Substitutions in a minibinder against a DUF1801 domain-containing protein

The target was a DUF1801 domain-containing protein from Actinomycetes, possibly a single domain of it.

Target sequence: MTPGRQPDRNDNQTGPTDVVPAEWIASLPTARQRDDGAQLLQIFGKATGVEPVMWGPSIVGYGALHYRYASGREGDTAKVGFSPRSSAISLYGLQVPGAQDHLVQLGRHRLGAGCVYVPTLAQANLDVLAEVVALAWRA

Starting binder sequence: DREEARRRAEEIAELFEEAEEDAEEVLASLQELAEEFEGINKALAAFLEDARHRFFQAHLRLMDARDKVVRVKRRLQ

This is the structural model for those sequences.
């Protein structure tokens, strides 16, 4: 049987857009979000060596990982990324093997199951952040 | 009125924060269960990891929705 659409449709998947990350960051509501976003562009850009792409409406992502659910459904996600959100910065893809030793030195943060939350970059050790991003990028 | 609308937007934003915390608990539980079964039942562990990842996508949309509510709240100030 040949389906009319791919059998592993991902209608709910957060995916790449054509919005320019630097422009999106410049449009954020607060100066803190804009400033932190600009710094994160520098840190992630240097650590990865690639250009960012927006994933969905609010994630600045670098690279791509393909994954397959046990059900057979498939999707893509950014390998690492960030989102300067209203209450905190969400950092994606950083909880890879070996990262915990670095993350304990990051400064104020909270570990979520899918991301790392920091309140602002002013309360973070940026050298440690750069190291963790580079570690996660190579993983 | 504008003051009342601002208060209602703030209440909604707080509800989203609570929902986000609940979502994190669910994600942590799925992660723990998947790890527990990794050496016991690989098929079940894989299913739990799949469920965790799919739930994480919903969590991302929840955070996006909250950001929209906060943006509305700011415009009302």
């Amino acid at each position: 049987m040949t389906p009319g659409r791919q059998p592993d449709r991902n209608d709910n998947q957060t995916g790449p857009t054509d919005v320019v990350p630097a422009e999106w960051i410049a449009s954020l509501p607060t100066a803190r979000q804009r400033d932190d976003g600009a710094q994160l562009l520098q840190i992630f850009g240097k650590a990865t060596g690639v250009e960012p792409v927006m994933w969905g409406p609010s994630i600045v992502g670098y690279g791509a990982l393909h994954y397959r659910y046990a059900s057979g459904r498939e999707g893509d996600t950014a390998k690492v990324g960030f989102s300067p959100r209203s209450s905190a910065i969400s950092l994606y893809g950083l909880q890879v093997p070996g990262a915990q030793d670095h993350l304990v030195q990051l400064g104020r943060h909270r570990l979520g199951a899918g991301c790392v939350y920091v309140p602002t970059l002013a309360q973070a050790n940026l050298d440690v952040l750069a190291e963790v991003v580079a570690l996660a990028w190579r993983a | 009125d504008r003051e009342e609308a601002r208060r209602r937007a703030e209440e909604i934003a707080e509800l989203f924060e609570e929902a986000e915390e609940d979502a994190e608990e669910v994600l942590a539980s799925l992660q723990e269960l998947a790890e527990e079964f990794e050496g016991i039942n690989k098929a079940l562990a894989a299913f739990l990891e799949d469920a965790r990842h799919r739930f994480f996508q919903a969590h991302l949309r929840l955070m996006d929705a909250r950001d929209k509510v906060v943006r509305v709240k700011r415009r009302l100030q």

All structures and outcomes described here were computational predictions, and none was measured in a laboratory.

In round 1, the E18R variant's predicted affinity rose above that of the starting design. Position 18, on the binder's first helix, made no lasting contact with the target as either glutamate or arginine, so the contacts did not explain the gain. The variant became the current lead.

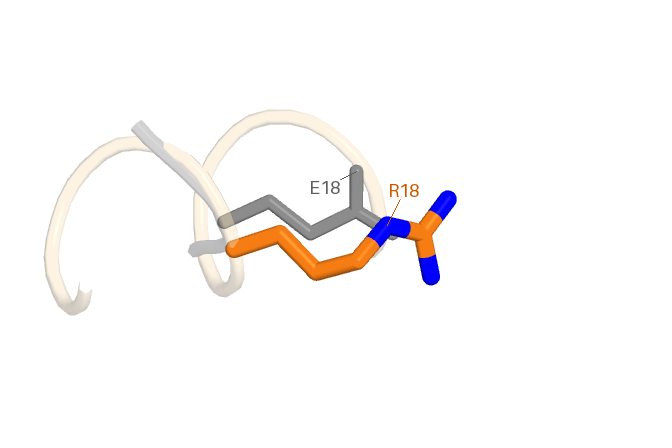
Close-up of E18R, with the old side chain in gray and the new one in orange; target residues, blue in these close-ups, are too distant to appear here. Here and below, any dashes link polar atoms that lie close in one sampled model; the discussion ignores those that don't recur across predictions.

Round 2 combined L60I and R66H on the second helix, and the variant was predicted to bind tighter than the current lead. L60 had rested against target I59 and Y92, whereas I60 kept only I59 in this model. H66 gave up the arginine's hydrogen bond to target S87. Elsewhere, binder D50 gained a hydrogen bond to the backbone of target A70, while binder L27 and H59 lost their contacts with target A113 and Y117, respectively. The branched isoleucine may have suited this hydrophobic site, but the mostly lost contacts offered no clear explanation, and neither substitution could be credited alone. Both were carried forward.

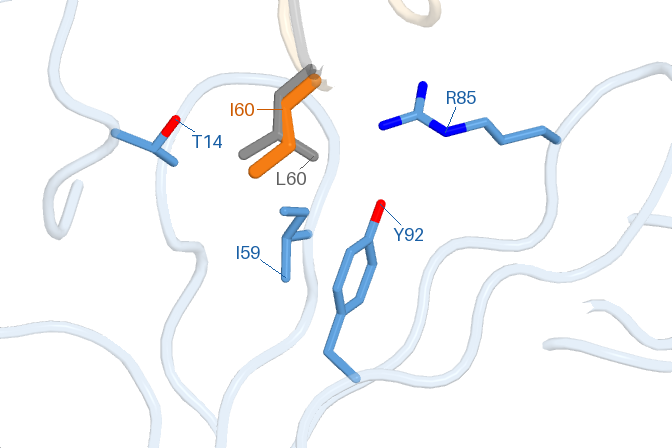
Close-up of L60I with target T14, I59, R85 and Y92.

Round 3 introduced Q57I and R71Q, and predicted binding remained about level with the current lead. Q57 had hydrogen-bonded to the side chain and backbone of target T14. Isoleucine has no polar group to do this and only grazed target Q13. Q71 lay against target P29 as the arginine had, and binder H53 gained a hydrogen bond to target Y69. The bonds to T14 were apparently either dispensable or compensated for. Neither substitution was kept.

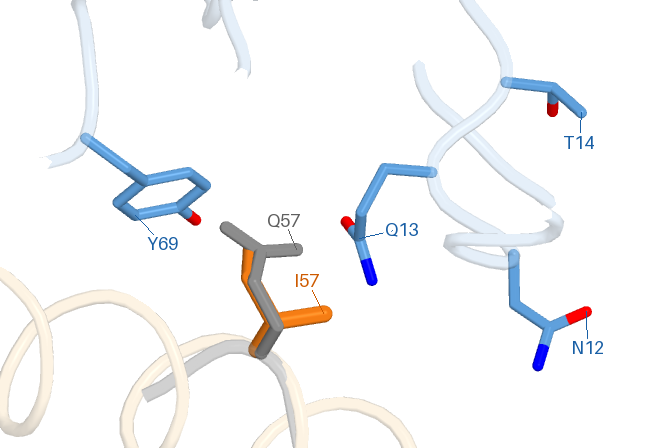
Close-up of Q57I with target N12, Q13, T14 and Y69.

In round 4, the R61Q and R71P variant's predicted affinity sank far below that of the current lead. Position 61 only brushed target N12, both before and after, while P71 lost the contact with target P29. Proline lacks the backbone hydrogen that helical bonding requires, so it may have distorted the end of the second helix. That made it the likelier cause, although the pairing prevented a firm assignment. The variant was discarded.

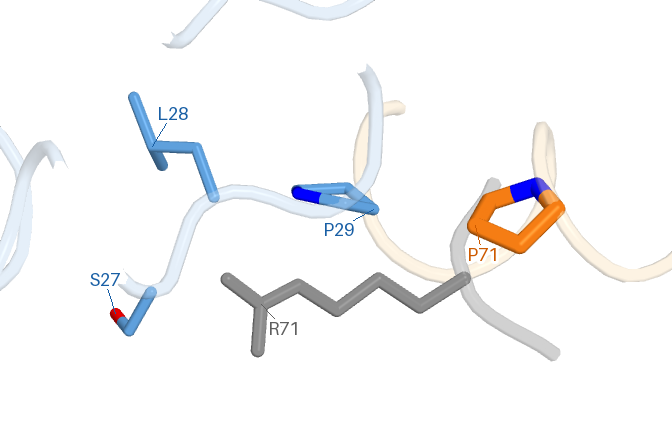
Close-up of R71P with target S27, L28 and P29.

Round 5 tested I60S alone, and the variant was predicted to bind much more weakly than the current lead. I60 had sat against I59 on a target strand; with serine there, the binder could no longer be placed on the target with confidence. Serine is small and polar and would leave a hydrophobic surface poorly covered. Since both leucine and isoleucine had supported the interface, position 60 appeared to need a sizeable nonpolar side chain. I60 was retained.

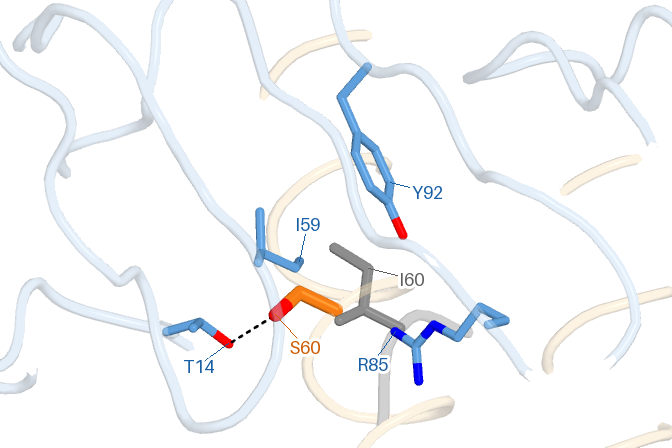
Close-up of I60S with target T14, I59, R85 and Y92.

Round 6 paired H53V with R61Y, and predicted binding deteriorated sharply relative to the current lead. V53 preserved the histidine's contact with target Y69. Y61 replaced a glancing contact with target N12 by a hydrogen bond to the backbone of target Q13 and packing against target P57. Binder E20 and the backbone of binder M63 gained polar contacts with target R85, and binder D64 came against P57. However, D64 lost its hydrogen bond to target S58 and its salt bridge with R85, and binder D67 lost its bond to the backbone of target S86. The bulky tyrosine may have pushed these aspartates out of position, though H53V could also have contributed. Neither substitution was kept.

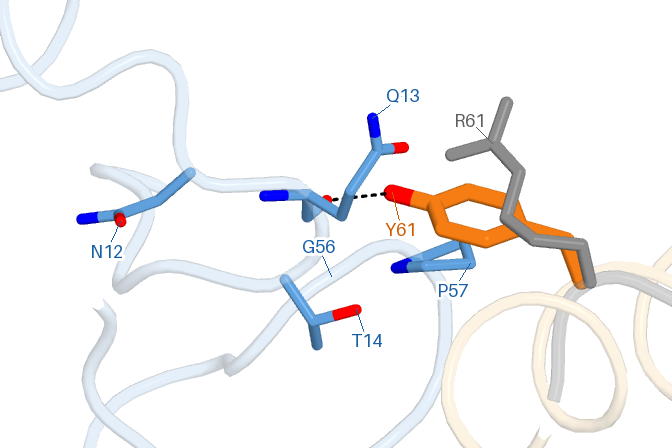
Close-up of R61Y with target N12, Q13, T14, G56 and P57.

In round 7, the R54D and R71N variant's predicted affinity exceeded that of the current lead. R54 had formed a salt bridge with target D11 and leaned on target Y69, but its positive charge lay close to that of target R73. D54 gave up those contacts and formed a salt bridge with R73 instead. N71 maintained the contact with target P29. Turning repulsion into attraction was the most plausible source of the gain, although the substitutions were not separated. The variant became the current lead.

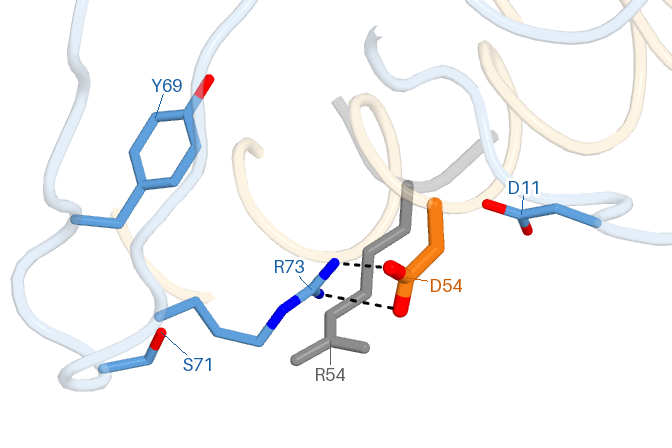
Close-up of R54D with target D11, Y69, S71 and R73.

Round 8 combined M63E and N71Y, and the variant was predicted to bind more weakly than the current lead. E63 lay along target R85 as the methionine had, adding a salt bridge to it and a hydrogen bond to target Y92. Y71 still met target P29, but binder R74 lost its contact with that proline. With binder D64 and D67 already nearby, another carboxylate may have crowded negative charge around R85, or cost more to strip of water than its new bonds repaid. The larger residue at 71 could also have been responsible. Both substitutions were dropped.

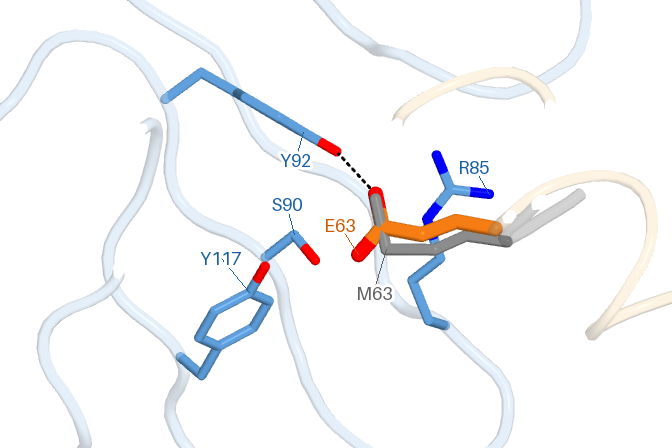
Close-up of M63E with target R85, S90, Y92 and Y117.

Round 9 introduced E35R and R61A, and predicted binding was essentially unchanged from the current lead. Position 35, on the first helix, did not engage the target with either side chain. R61 had rested on target P57 in the current lead, and the short alanine no longer reached it. The arginine therefore seemed to contribute little, unless E35R masked its loss. The current lead stayed as it was.

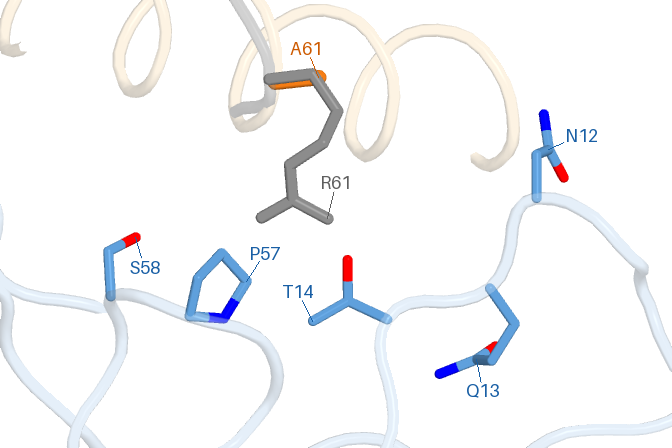
Close-up of R61A with target N12, Q13, T14, P57 and S58.

In round 10, the R61P and V70I variant's predicted affinity fell below that of the current lead. P61 lost the contact with target P57, while I70 sat against target S86 as the valine had. Binder D67 lost its hydrogen bond to the S86 side chain, and binder H53 gained one to target Y69. Alanine had given up the same P57 contact without evident cost, so a proline-induced distortion in mid-helix was a better explanation, though the larger I70 may instead have disturbed D67. The variant was not retained.

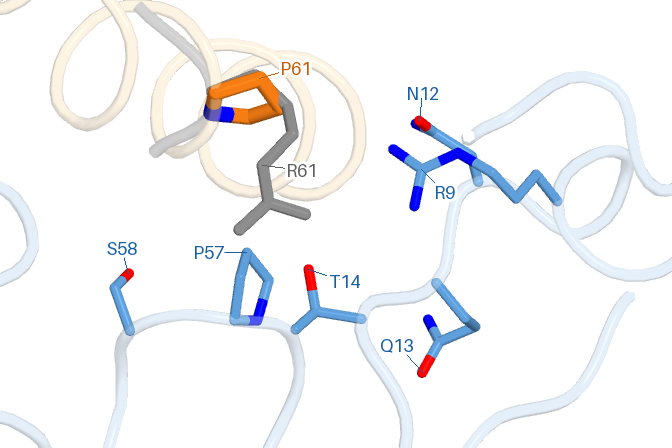
Close-up of R61P with target R9, N12, Q13, T14, P57 and S58.

Round 11 tested A46Q alone, and the variant was predicted to bind tighter than the current lead. A46, on the second helix, had only just reached target A70. The longer glutamine settled against A70 and hydrogen-bonded to target Y67. That tyrosine also gained hydrogen bonds from the backbone of binder E49 and from the backbone and side chain of binder D50. A polar side chain with enough reach thus appeared to bring Y67 into the interface, to the benefit of neighboring residues. A46Q was carried forward.

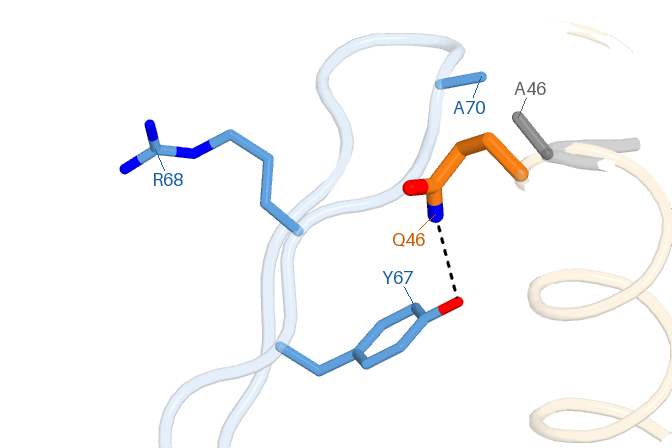
Close-up of A46Q with target Y67, R68 and A70.

Round 12 made the single substitution D54V, and predicted binding deteriorated greatly relative to the current lead. In that lead, D54 lay against target Y69, hydrogen-bonded to it and formed the salt bridge with target R73. Valine preserved only the packing. Binder Q46 also lost its hold on target Y67 and A70, and binder E24 lost contact with target G112. New contacts from binder Q57 and R61 to target T14 and N12, respectively, did not compensate. The result supported the inference that a negative charge at 54 helped to seat this part of the helix. D54 was retained.

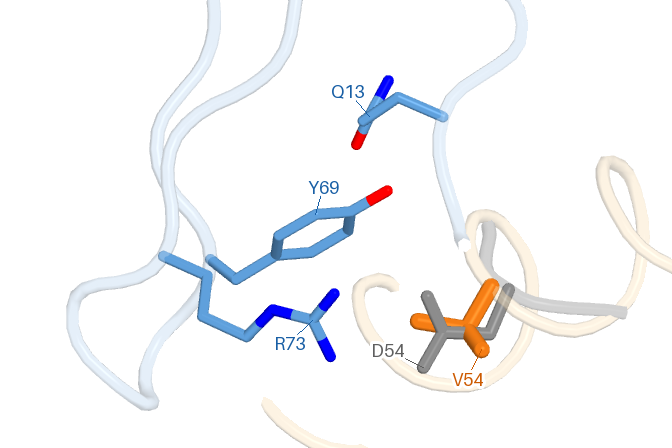
Close-up of D54V with target Q13, Y69 and R73.

In round 13, the A43Y and H59L variant's predicted affinity stayed about level with that of the current lead. Position 43 had no consistent contact with the target before or after, and L59, like the histidine, only skimmed target Y117. Binder N71 lost its contact with target P29 at no apparent cost. Both substituted positions seemed peripheral, and neither change was kept.

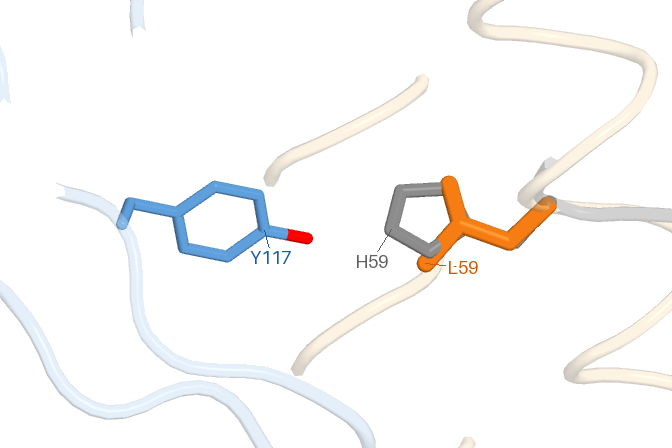
Close-up of H59L with target Y117.

Round 14 paired F37M with M63H, and the variant was predicted to bind more weakly than the current lead. Position 37, on the first helix, stayed clear of the target. H63 kept the contact with target R85 and added packing and a hydrogen bond to target Y117, while binder L27 regained contact with target A113. These gains did not explain the decline. The rigid ring may have fitted less well than the flexible methionine, or removing F37 may have affected the binder's own fold. The variant was discarded.

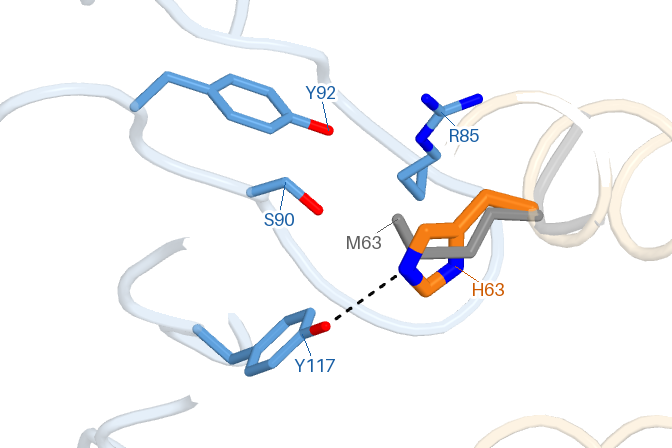
Close-up of M63H with target R85, S90, Y92 and Y117.

Round 15 tested E24M alone, and predicted binding dropped far below that of the current lead. E24, on the first helix, had lain against target G112 and Y117 and hydrogen-bonded to both Y117 and the backbone of target A113. Methionine retained only the packing with Y117, and binder F47 lost contact with target A70. Binder E21 gained a salt bridge with target R110, and binder H59 and M63 engaged Y117, but this was not enough. The carboxylate, a strong hydrogen-bond acceptor, appeared to anchor the first helix in a way that a nonpolar chain of similar length could not. E24 was retained.

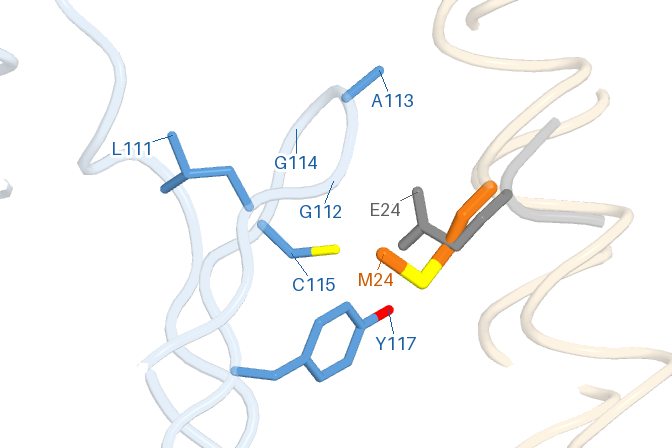
Close-up of E24M with target L111, G112, A113, G114, C115 and Y117.

In round 16, the A43Y variant's predicted affinity roughly matched that of the current lead. Neither alanine nor tyrosine at this second-helix position engaged the target. With A43Y neutral by itself, the result of round 13 suggested that H59L had also been close to neutral. The current lead was unchanged.

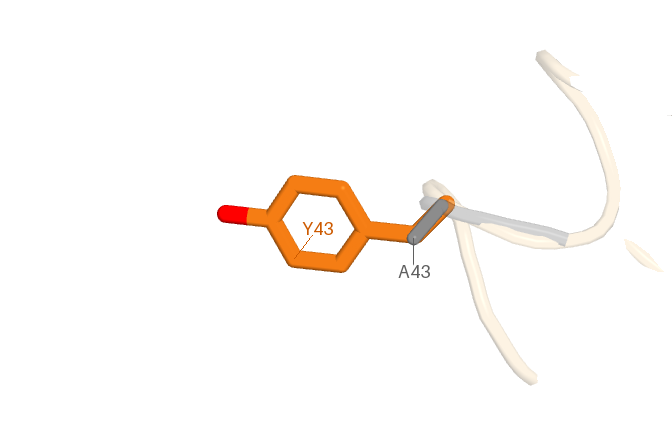
Close-up of A43Y, with no target residue near enough to be drawn.

Round 17 combined M63L and R74H, and the variant was predicted to bind more weakly than the current lead. L63 still lay against target R85. R74 had lightly touched target P29 and T30, and H74 reached only T30. Binder F47 and N71 lost their contacts with target A70 and P29, respectively. Every replacement of M63 had now accompanied a predicted decline, which hinted that its flexible, unbranched chain fitted best, but each had come with a second substitution. Neither change was kept.

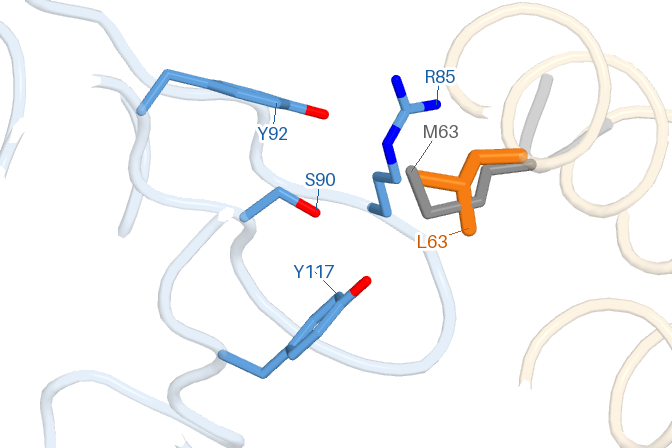
Close-up of M63L with target R85, S90, Y92 and Y117.

The best design overall was the lead from round 11, carrying E18R, A46Q, R54D, L60I, R66H and R71N. It was predicted to bind far better than the starting design, and its interface was modelled with confidence.

Final binder sequence: DREEARRRAEEIAELFERAEEDAEEVLASLQELAEEFEGINKALAQFLEDARHDFFQAHIRLMDAHDKVVNVKRRLQ

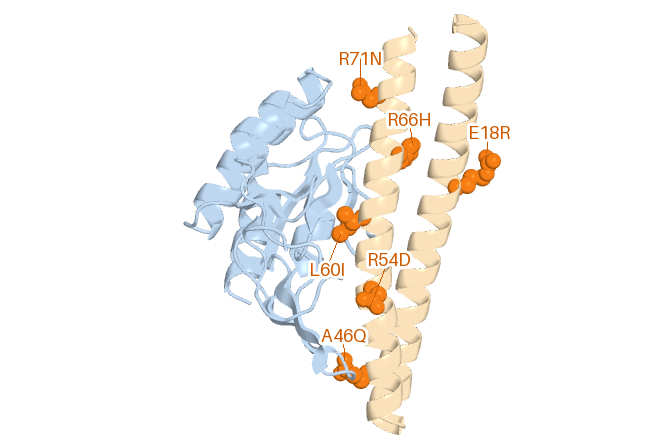
The final complex, with the target in pale blue, the binder in pale orange and the side chains that differ from the start as orange spheres.

Overall, the predictions favored a hydrophobic center flanked by well-placed acidic and polar side chains. At the center, binder position 60 needed a sizeable nonpolar residue, with I60 covering target I59 and Y92 in the final model and binder F56 lying against Y92 and target G114. On the first helix, glutamate at 24 was favored for its hydrogen bonds to target A113 and Y117. Toward the start of the second helix, the predictions favored glutamine at 46 to reach target Y67 and aspartate at 54 to pair with target R73, with binder E49, D50 and H53 completing the contacts around target Y67 and Y69. Toward its end, binder D64 and D67 held target S58, R85 and S86, and methionine was the safest choice at 63, although the aspartates were never substituted and 63 was never varied alone.

The clearest changes to avoid were a small polar residue at 60 and nonpolar replacements for the carboxylates at 24 and 54. Paired substitutions also argued, less firmly, against proline in the second helix, tyrosine at 61 or 71, and a positive charge facing target R73. Binder positions 35, 43 and 59 appeared tolerant. Added contacts were not a reliable guide in themselves, since several variants gained hydrogen bonds or salt bridges and were still predicted to bind more weakly.